Designing a minibinder against the ECs1339 protein

The target is the ECs1339 protein from Gammaproteobacteria: MNQKYLIRIAELECQLRQKDQQLSLVEETEAFLRSALARAEEKIEEDEREIEHLRAQIEKLRRMLFGTRSEKLRREVEQAEALLKQREQDSDRYSGREDDPQVEVA

The starting binder is: MSMKEELLKKVDESIEEAEEARRKADEIIKNEEDREQMKRLFENMIELLEKVKRLAKRLSDNPLERLEELGQIYIGIRALLQLIKEMAEQAAQ

The two are predicted to dock like this:
């Protein structure tokens, strides 16, 4: 067999092996990054569930405050009506700051 | 510009870069098997970049730890994308 062909075959086999090693590294690194993204997604989903839970707790508190507020409003209406009746029988305020920021959270 | 907005901008730029590189590789690589292999690698990188983008957009509280975690993953994807671009150029020779 011609020595030139044997040398060329060895060169091509080396090049093929190097290409295969590079591809394997790429595929292994991709799999690692894909797994890291899956773990990050799971953590974000946990955060979203906690936020949704907190949102539900806030809504529950708002309903409790609305119920309390309704009773307070009823008392305020009754009080205002009493005052209005007194005024009709007798018969006919002014500023602030701001911001603040309450919020920030955020 | 916030850290989240900066990451999203970089990810969008990297998606466009990867799509352009994929189209170029499809034009210049003559061997069909190599061309399909490089196409799949670019598509996988674009998929990962789109996932980073979607996860970053989901962060309503922007906890620094999770944003930094996505940023580190993005850096890894960038390095792999550059390697794949070099592989495509070698396959075209």
């Amino acid at each position: 067999m011609n020595q030139k062909y044997l040398i060329r075959i060895a060169e091509l086999e080396c090049q093929l092996r190097q290409k295969d090693q590079q591809l394997s590294l790429v595929e292994e690194t991709e799999a690692f990054l894909r797994s890291a993204l899956a773990r990050a997604e799971e953590k974000i989903e946990e955060d979203e569930r906690e936020i949704e839970h907190l949102r539900a707790q806030i809504e529950k508190l708002r309903r409790m405050l609305f119920g309390t507020r309704s009773e307070k409003l009823r008392r305020e209406v009754e009080q205002a009506e009493a005052l209005l009746k007194q005024r009709e029988q007798d018969s006919d305020r002014y500023s602030g700051r701001e911001d603040d920021p309450q919020v920030e959270v955020a | 510009m916030s850290m989240k907005e900066e990451l999203l901008k970089k990810v969008d730029e990297s998606i466009e870069e990867a799509e352009e590189a994929r189209r170029k590789a499809d034009e210049i690589i003559k061997n069909e098997e190599d061309r399909e292999q490089m196409k799949r690698l670019f598509e996988n990188m674009i998929e990962l970049l789109e996932k980073v983008k979607r996860l970053a957009k989901r962060l309503s509280d922007n906890p620094l730890e999770r944003l930094e975690e996505l940023g580190q993953i993005y850096i890894g994807i960038r390095a792999l994308l550059q390697l794949i671009k070099e592989m495509a150029e070698q396959a075209a020779q």

All structures and binding effects described here come from computation, and none from experiment.

Round 1. Is binding to the target preserved, improved, or reduced following K57N in the binder?

Prediction: Improved. The starting design has no reliable modelled placement on the target. The new asparagine, in binder helix 2, makes no lasting contact, so removing the positive charge may help indirectly. This design becomes the template, the best so far, on which further mutations are made and judged.

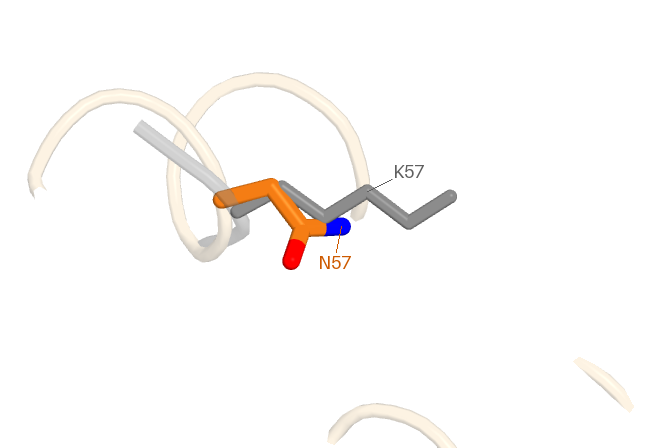
K57N, with no target residue near enough to draw; close-ups show the old side chain in gray, the new in orange and target residues in blue. Dashes in these pictures mark polar contacts in a single prediction; some don't hold up in repeat predictions, and the text doesn't count them.

Round 2. Would K51W leave the binder binding the target any differently from the template?

Prediction: No, essentially no differently. The lysine in helix 2 rests against target L37 and forms a salt bridge with target E41. Tryptophan covers L37 and A38 and hydrogen-bonds to E41, while binder R58 loses touch with target I44. The added nonpolar contact may simply offset what is lost. The template keeps K51.

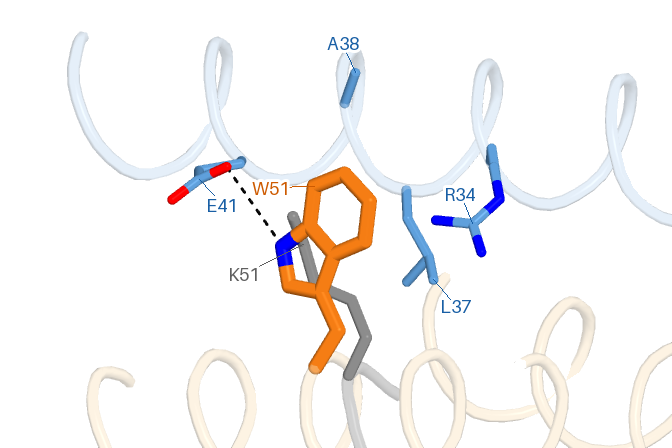
K51W beside target R34, L37, A38 and E41.

Round 3. Verdict on Q37F+R66Y?

Prediction: Detrimental. In the template, binder Q37 in helix 2 lies against target L23. Binder R66 in helix 3 runs along target K43 and I44 and pairs with D47. The mutant cannot be placed with confidence. Tyrosine cannot form that salt bridge, a plausible cost, but the phenylalanine could equally be responsible. Both are dropped.

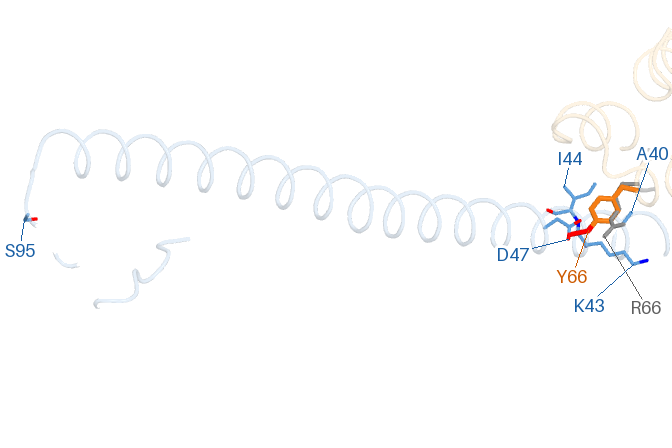
R66Y with target A40, K43, I44 and D47.

Round 4. Is P63E deleterious to binding of the target?

Prediction: Yes, severely deleterious. The proline, in the binder loop before helix 3, only grazes target D47, yet without it the model finds no dependable binding position. Glutamate may be repelled by the aspartate, and losing the rigid proline may loosen the loop. P63 stays.

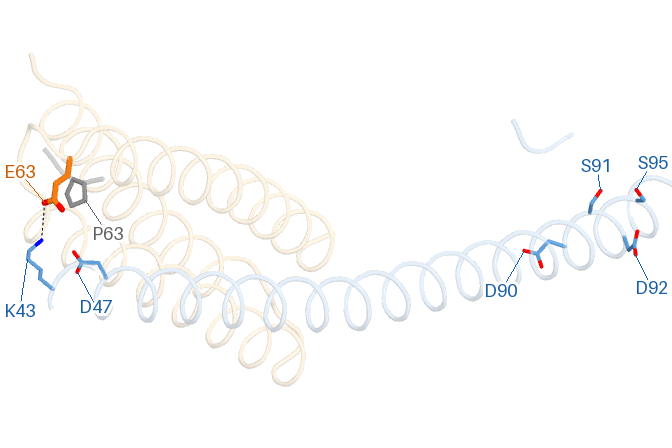
P63E near target K43, D47, D90 and D92.

Round 5. Does N44T+L80M strengthen how the binder holds onto the target?

Prediction: No, binding gets weaker. Binder N44 in helix 2 touches target E30 and hydrogen-bonds to it, and binder L80 in helix 3 nestles against target V26, T29 and E30. With both replaced, the arrangement of the complex becomes uncertain. Threonine may be too short to reach E30, or flexible methionine may fit less snugly than leucine. The pair is discarded without showing which matters.

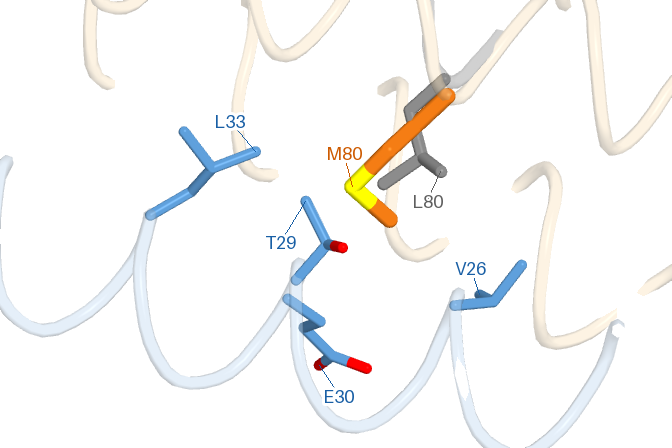
L80M among target V26, T29, E30 and L33.

Round 6. Is binding preserved, improved, or reduced following R78Y?

Prediction: Preserved. Neither arginine nor tyrosine at this helix 3 position engages the target consistently, which probably explains why trading a charge for an aromatic ring matters so little. The template is unchanged.

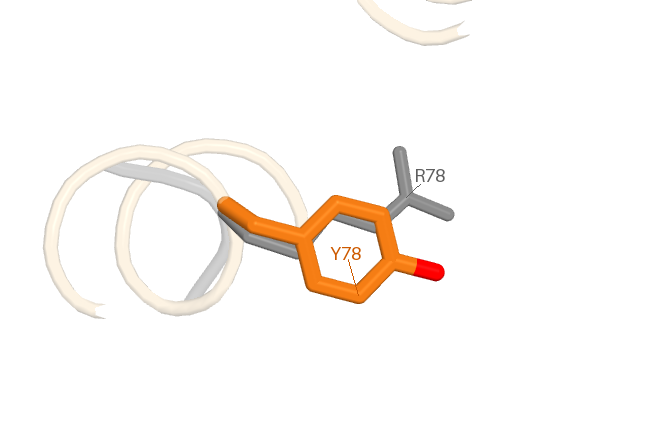
R78Y, with no target residue close enough to show.

Round 7. Would M38I+K51W make the binder bind any differently from the template?

Prediction: No, about the same. Binder position 38, in helix 2, stays out of the interface with either side chain. W51 again replaces the salt bridge to target E41 with a hydrogen bond, this time spreading over R34, L37, A38 and E41. Binder L80 gains target L33 as binder M87 loses target V26. Broader coverage brings no clear benefit, and neither mutation is kept.

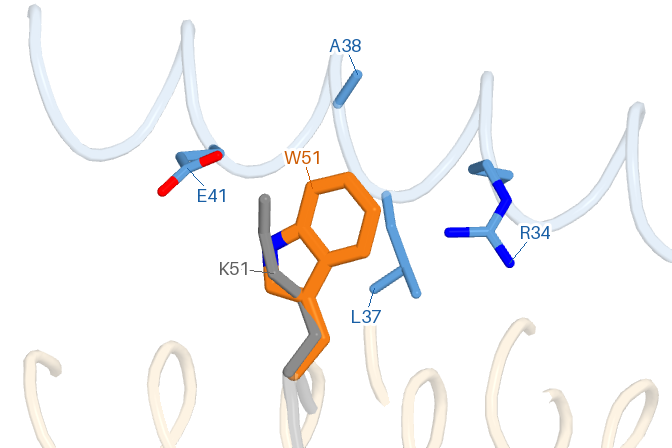
K51W, from M38I+K51W, with target R34, L37, A38 and E41.

Round 8. Verdict on L55K+E65Y?

Prediction: Strongly detrimental. Binder L55 in helix 2 sits against target E41 and I44, whereas binder E65 in helix 3 has no stable partner on the target. The mutant has no convincing docked position. Putting a charge where leucine covers the hydrophobic I44 is the likelier cause, even with acidic E41 nearby, although E65Y is not tested separately. Both are set aside.

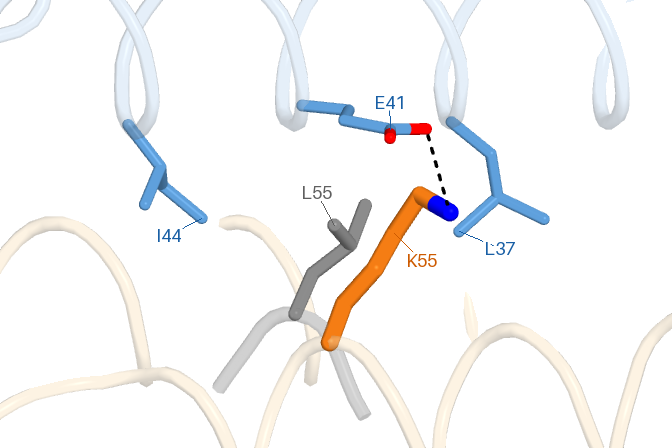
L55K facing target L37, E41 and I44.

Round 9. Is L70I deleterious to binding?

Prediction: Yes, deleterious. This helix 3 leucine just brushes target L37 and A40, but with isoleucine the complex is no longer modelled confidently. Such light contacts hardly explain the loss. Isoleucine branches closer to the backbone and may disturb the helix or its fit within the binder. L70 remains.

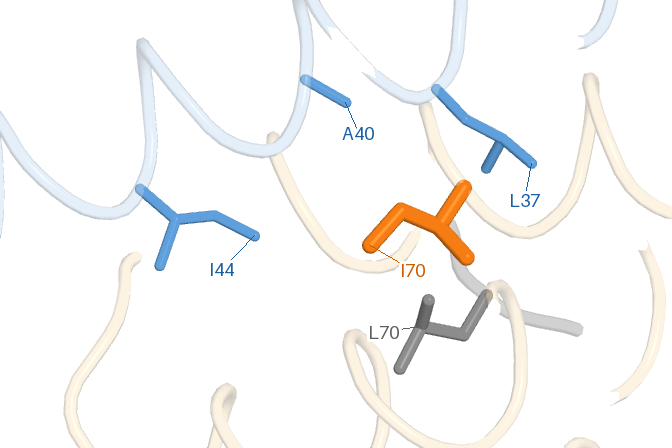
L70I near target L37, A40 and I44.

Round 10. Does L64T strengthen the binder's hold on the target?

Prediction: Yes, it strengthens binding greatly. Neither side chain at this loop position keeps up a contact with the target, and the one gain is between binder L80 and target L33. That alone seems too little to explain the effect. A small polar residue may suit the loop better and help position helix 3. T64 joins N57 in the template.

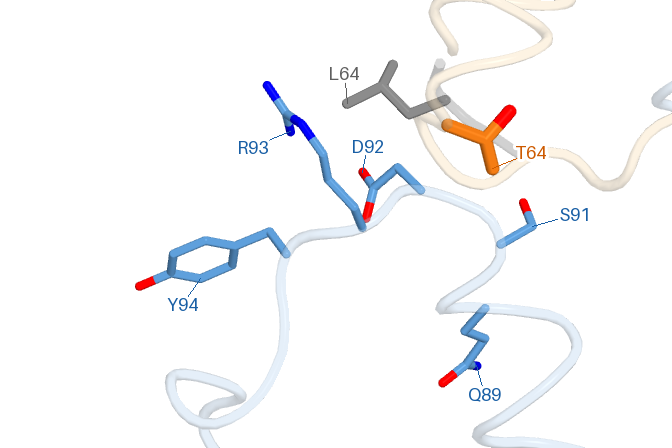
L64T with target Q89, S91, D92, R93 and Y94.

Round 11. Is binding preserved, improved, or reduced following G76E+L80F?

Prediction: Sharply reduced. Both positions are in binder helix 3. G76 skims target L33, and glutamate there skims F32 as well. F80 meets the same target residues as leucine did: V26, T29, E30 and L33. Binder L48 and I77 gain L33, but binder L41, M45 and L83 lose target L23, E30 and V26, respectively. The added bulk may wedge the helices apart, or the charge may be unwelcome beside hydrophobic residues. Neither mutation is singled out, and both are rejected.

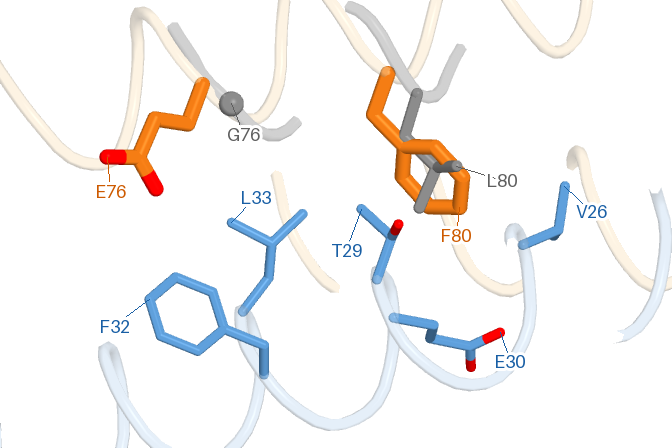
G76E+L80F against target V26, T29, E30, F32 and L33.

Round 12. Would E47Y leave binding any different from that of the template?

Prediction: No, essentially no different. The helix 2 glutamate forms a salt bridge with target R34, and tyrosine leans against that arginine instead. Binder M87 picks up target L23, while binder D34 loses its salt bridge to target K19. R34 appears to accept either an acid or a ring as its neighbour. E47 is retained.

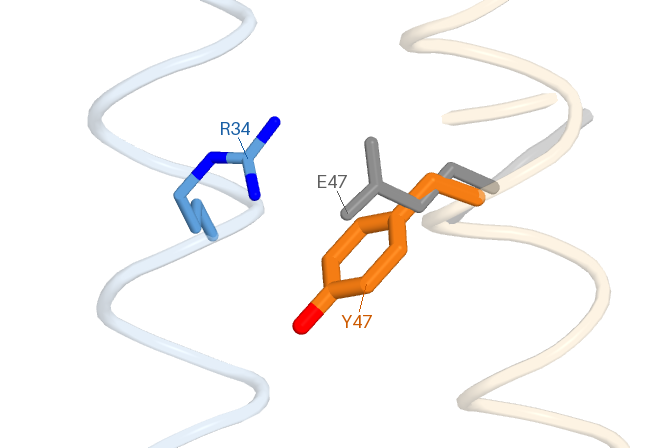
E47Y next to target R34.

Round 13. Verdict on I28T?

Prediction: Neutral. This residue belongs to binder helix 1 and has no persistent target contact before or after. The binder seems to tolerate a smaller, more polar side chain here, but the template keeps isoleucine.

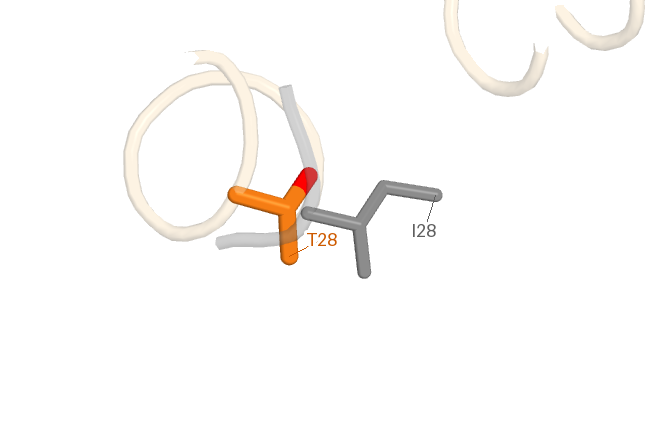
I28T, with no target residue within drawing range.

Round 14. Is K51R deleterious to binding?

Prediction: No, it is neutral. Like lysine, arginine lies against target L37 and forms a salt bridge with target E41. It also brings its positive charge close to target R34, with no evident net penalty. Preserving the same interactions probably preserves the result, and the mutation is not adopted.

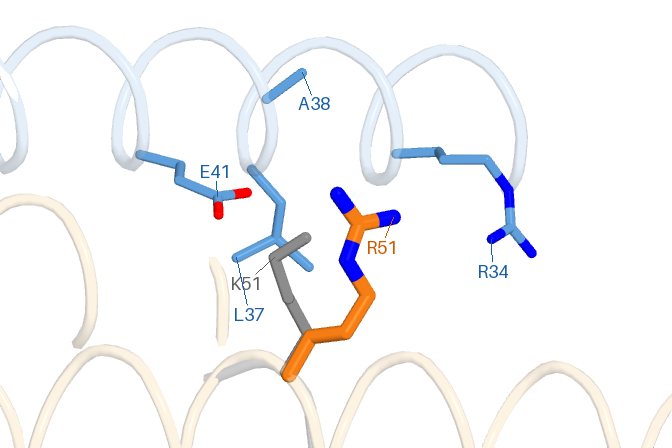
K51R among target R34, L37, A38 and E41.

Round 15. Does N44R strengthen how the binder holds the target?

Prediction: No, binding stays roughly where it was. Arginine still touches target E30 and turns the hydrogen bond into a salt bridge. Binder L83, M87 and Q90 gain contacts with target L25, L23 and Q22, respectively. However, binder L41 lets go of target L23 and V26, and binder L48 of target L37. Gains on helix 3 may cancel losses on helix 2. N44 stays.

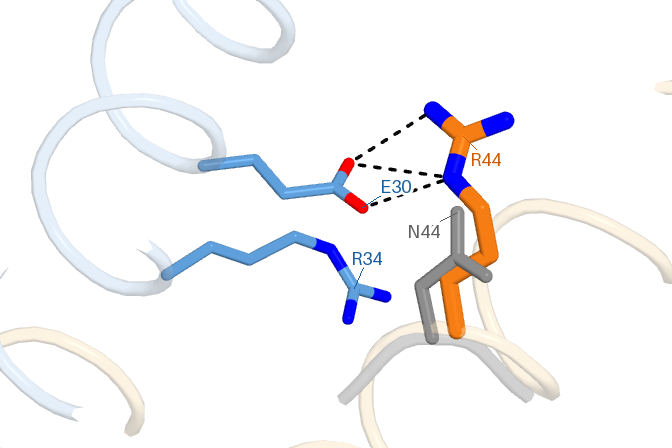
N44R with target E30 and R34.

Round 16. Is binding preserved, improved, or reduced following L49F+K51W?

Prediction: Improved. Position 49 in binder helix 2 has no regular target contact as leucine or phenylalanine. W51 extends the lysine's contact with target L37 to R34 and A38, with a hydrogen bond to E41 replacing the salt bridge. Binder I77 gains target L33, and target L23 passes from binder L41 to binder M87. Since K51W was neutral on an earlier template, F49 may help by adjusting the binder's internal packing. It is never tested alone, though, and T64 is now present too, so the credit belongs to the combination. Both mutations enter the template.

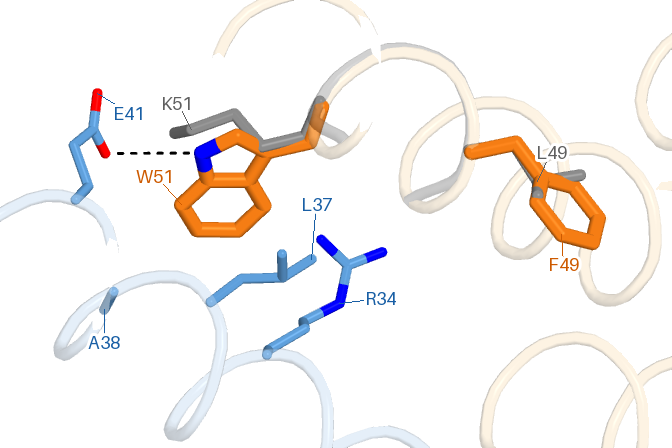
K51W, from L49F+K51W, beside target R34, L37, A38 and E41.

Round 17. Would K24E make the binder bind any differently from the template?

Prediction: No, much the same. Neither residue at this helix 1 position holds a contact with the target, so the charge reversal probably has little to act on. Binder L41 regains target L23, and binder M87 slips off target V26. The mutation is left out.

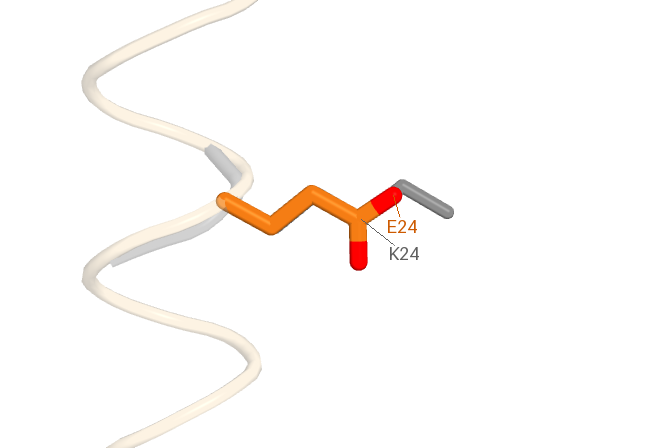
K24E, with no target residue near enough to appear.

The best design overall comes from round 16 and carries L49F+K51W+K57N+L64T. It has a confidently modelled interface and is predicted to bind far better than the starting design.

Its sequence is: MSMKEELLKKVDESIEEAEEARRKADEIIKNEEDREQMKRLFENMIELFEWVKRLANRLSDNPTERLEELGQIYIGIRALLQLIKEMAEQAAQ

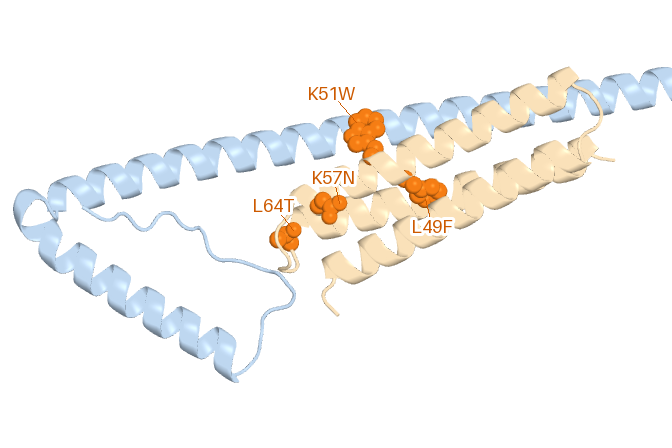
The whole final complex, with the target in pale blue, the binder in pale orange and side chains that differ from the start as orange spheres.

For this target, the predictions favor two binder helices laid along the helical stretch from target K19 to E48, with hydrophobic side chains down the middle. Binder L41, L80, L83, I84 and M87 gather around target V26, and binder I77 and L80 cover target L33. Binder L48, W51, V52 and I73 surround target L37, while binder L55 and L59 cover target I44.

Along the edges, the modelled interface pairs complementary charges: binder D34 with target K19, binder E47 with target R34, binder R58 with target E41, E45 and E48, binder R66 with target D47, and binder E69 with target K43. Binder position 44 accepts asparagine or arginine as a donor to target E30, and position 47 also tolerates tyrosine. Position 51 suits a side chain that can both cover target L37 and bond to E41, as lysine, arginine and tryptophan all do.

The predictions argue against glutamate at binder position 63 and isoleucine at 70. Less certainly, because these were changed only in pairs, they discourage a charge at 55, extra bulk at 76 and 80, and replacing Q37, R66 or L80. They favor keeping N57, T64 and F49 together with W51. Of these, only W51 steadily touches the target, so positions that support the interface deserve as much attention as those that form it.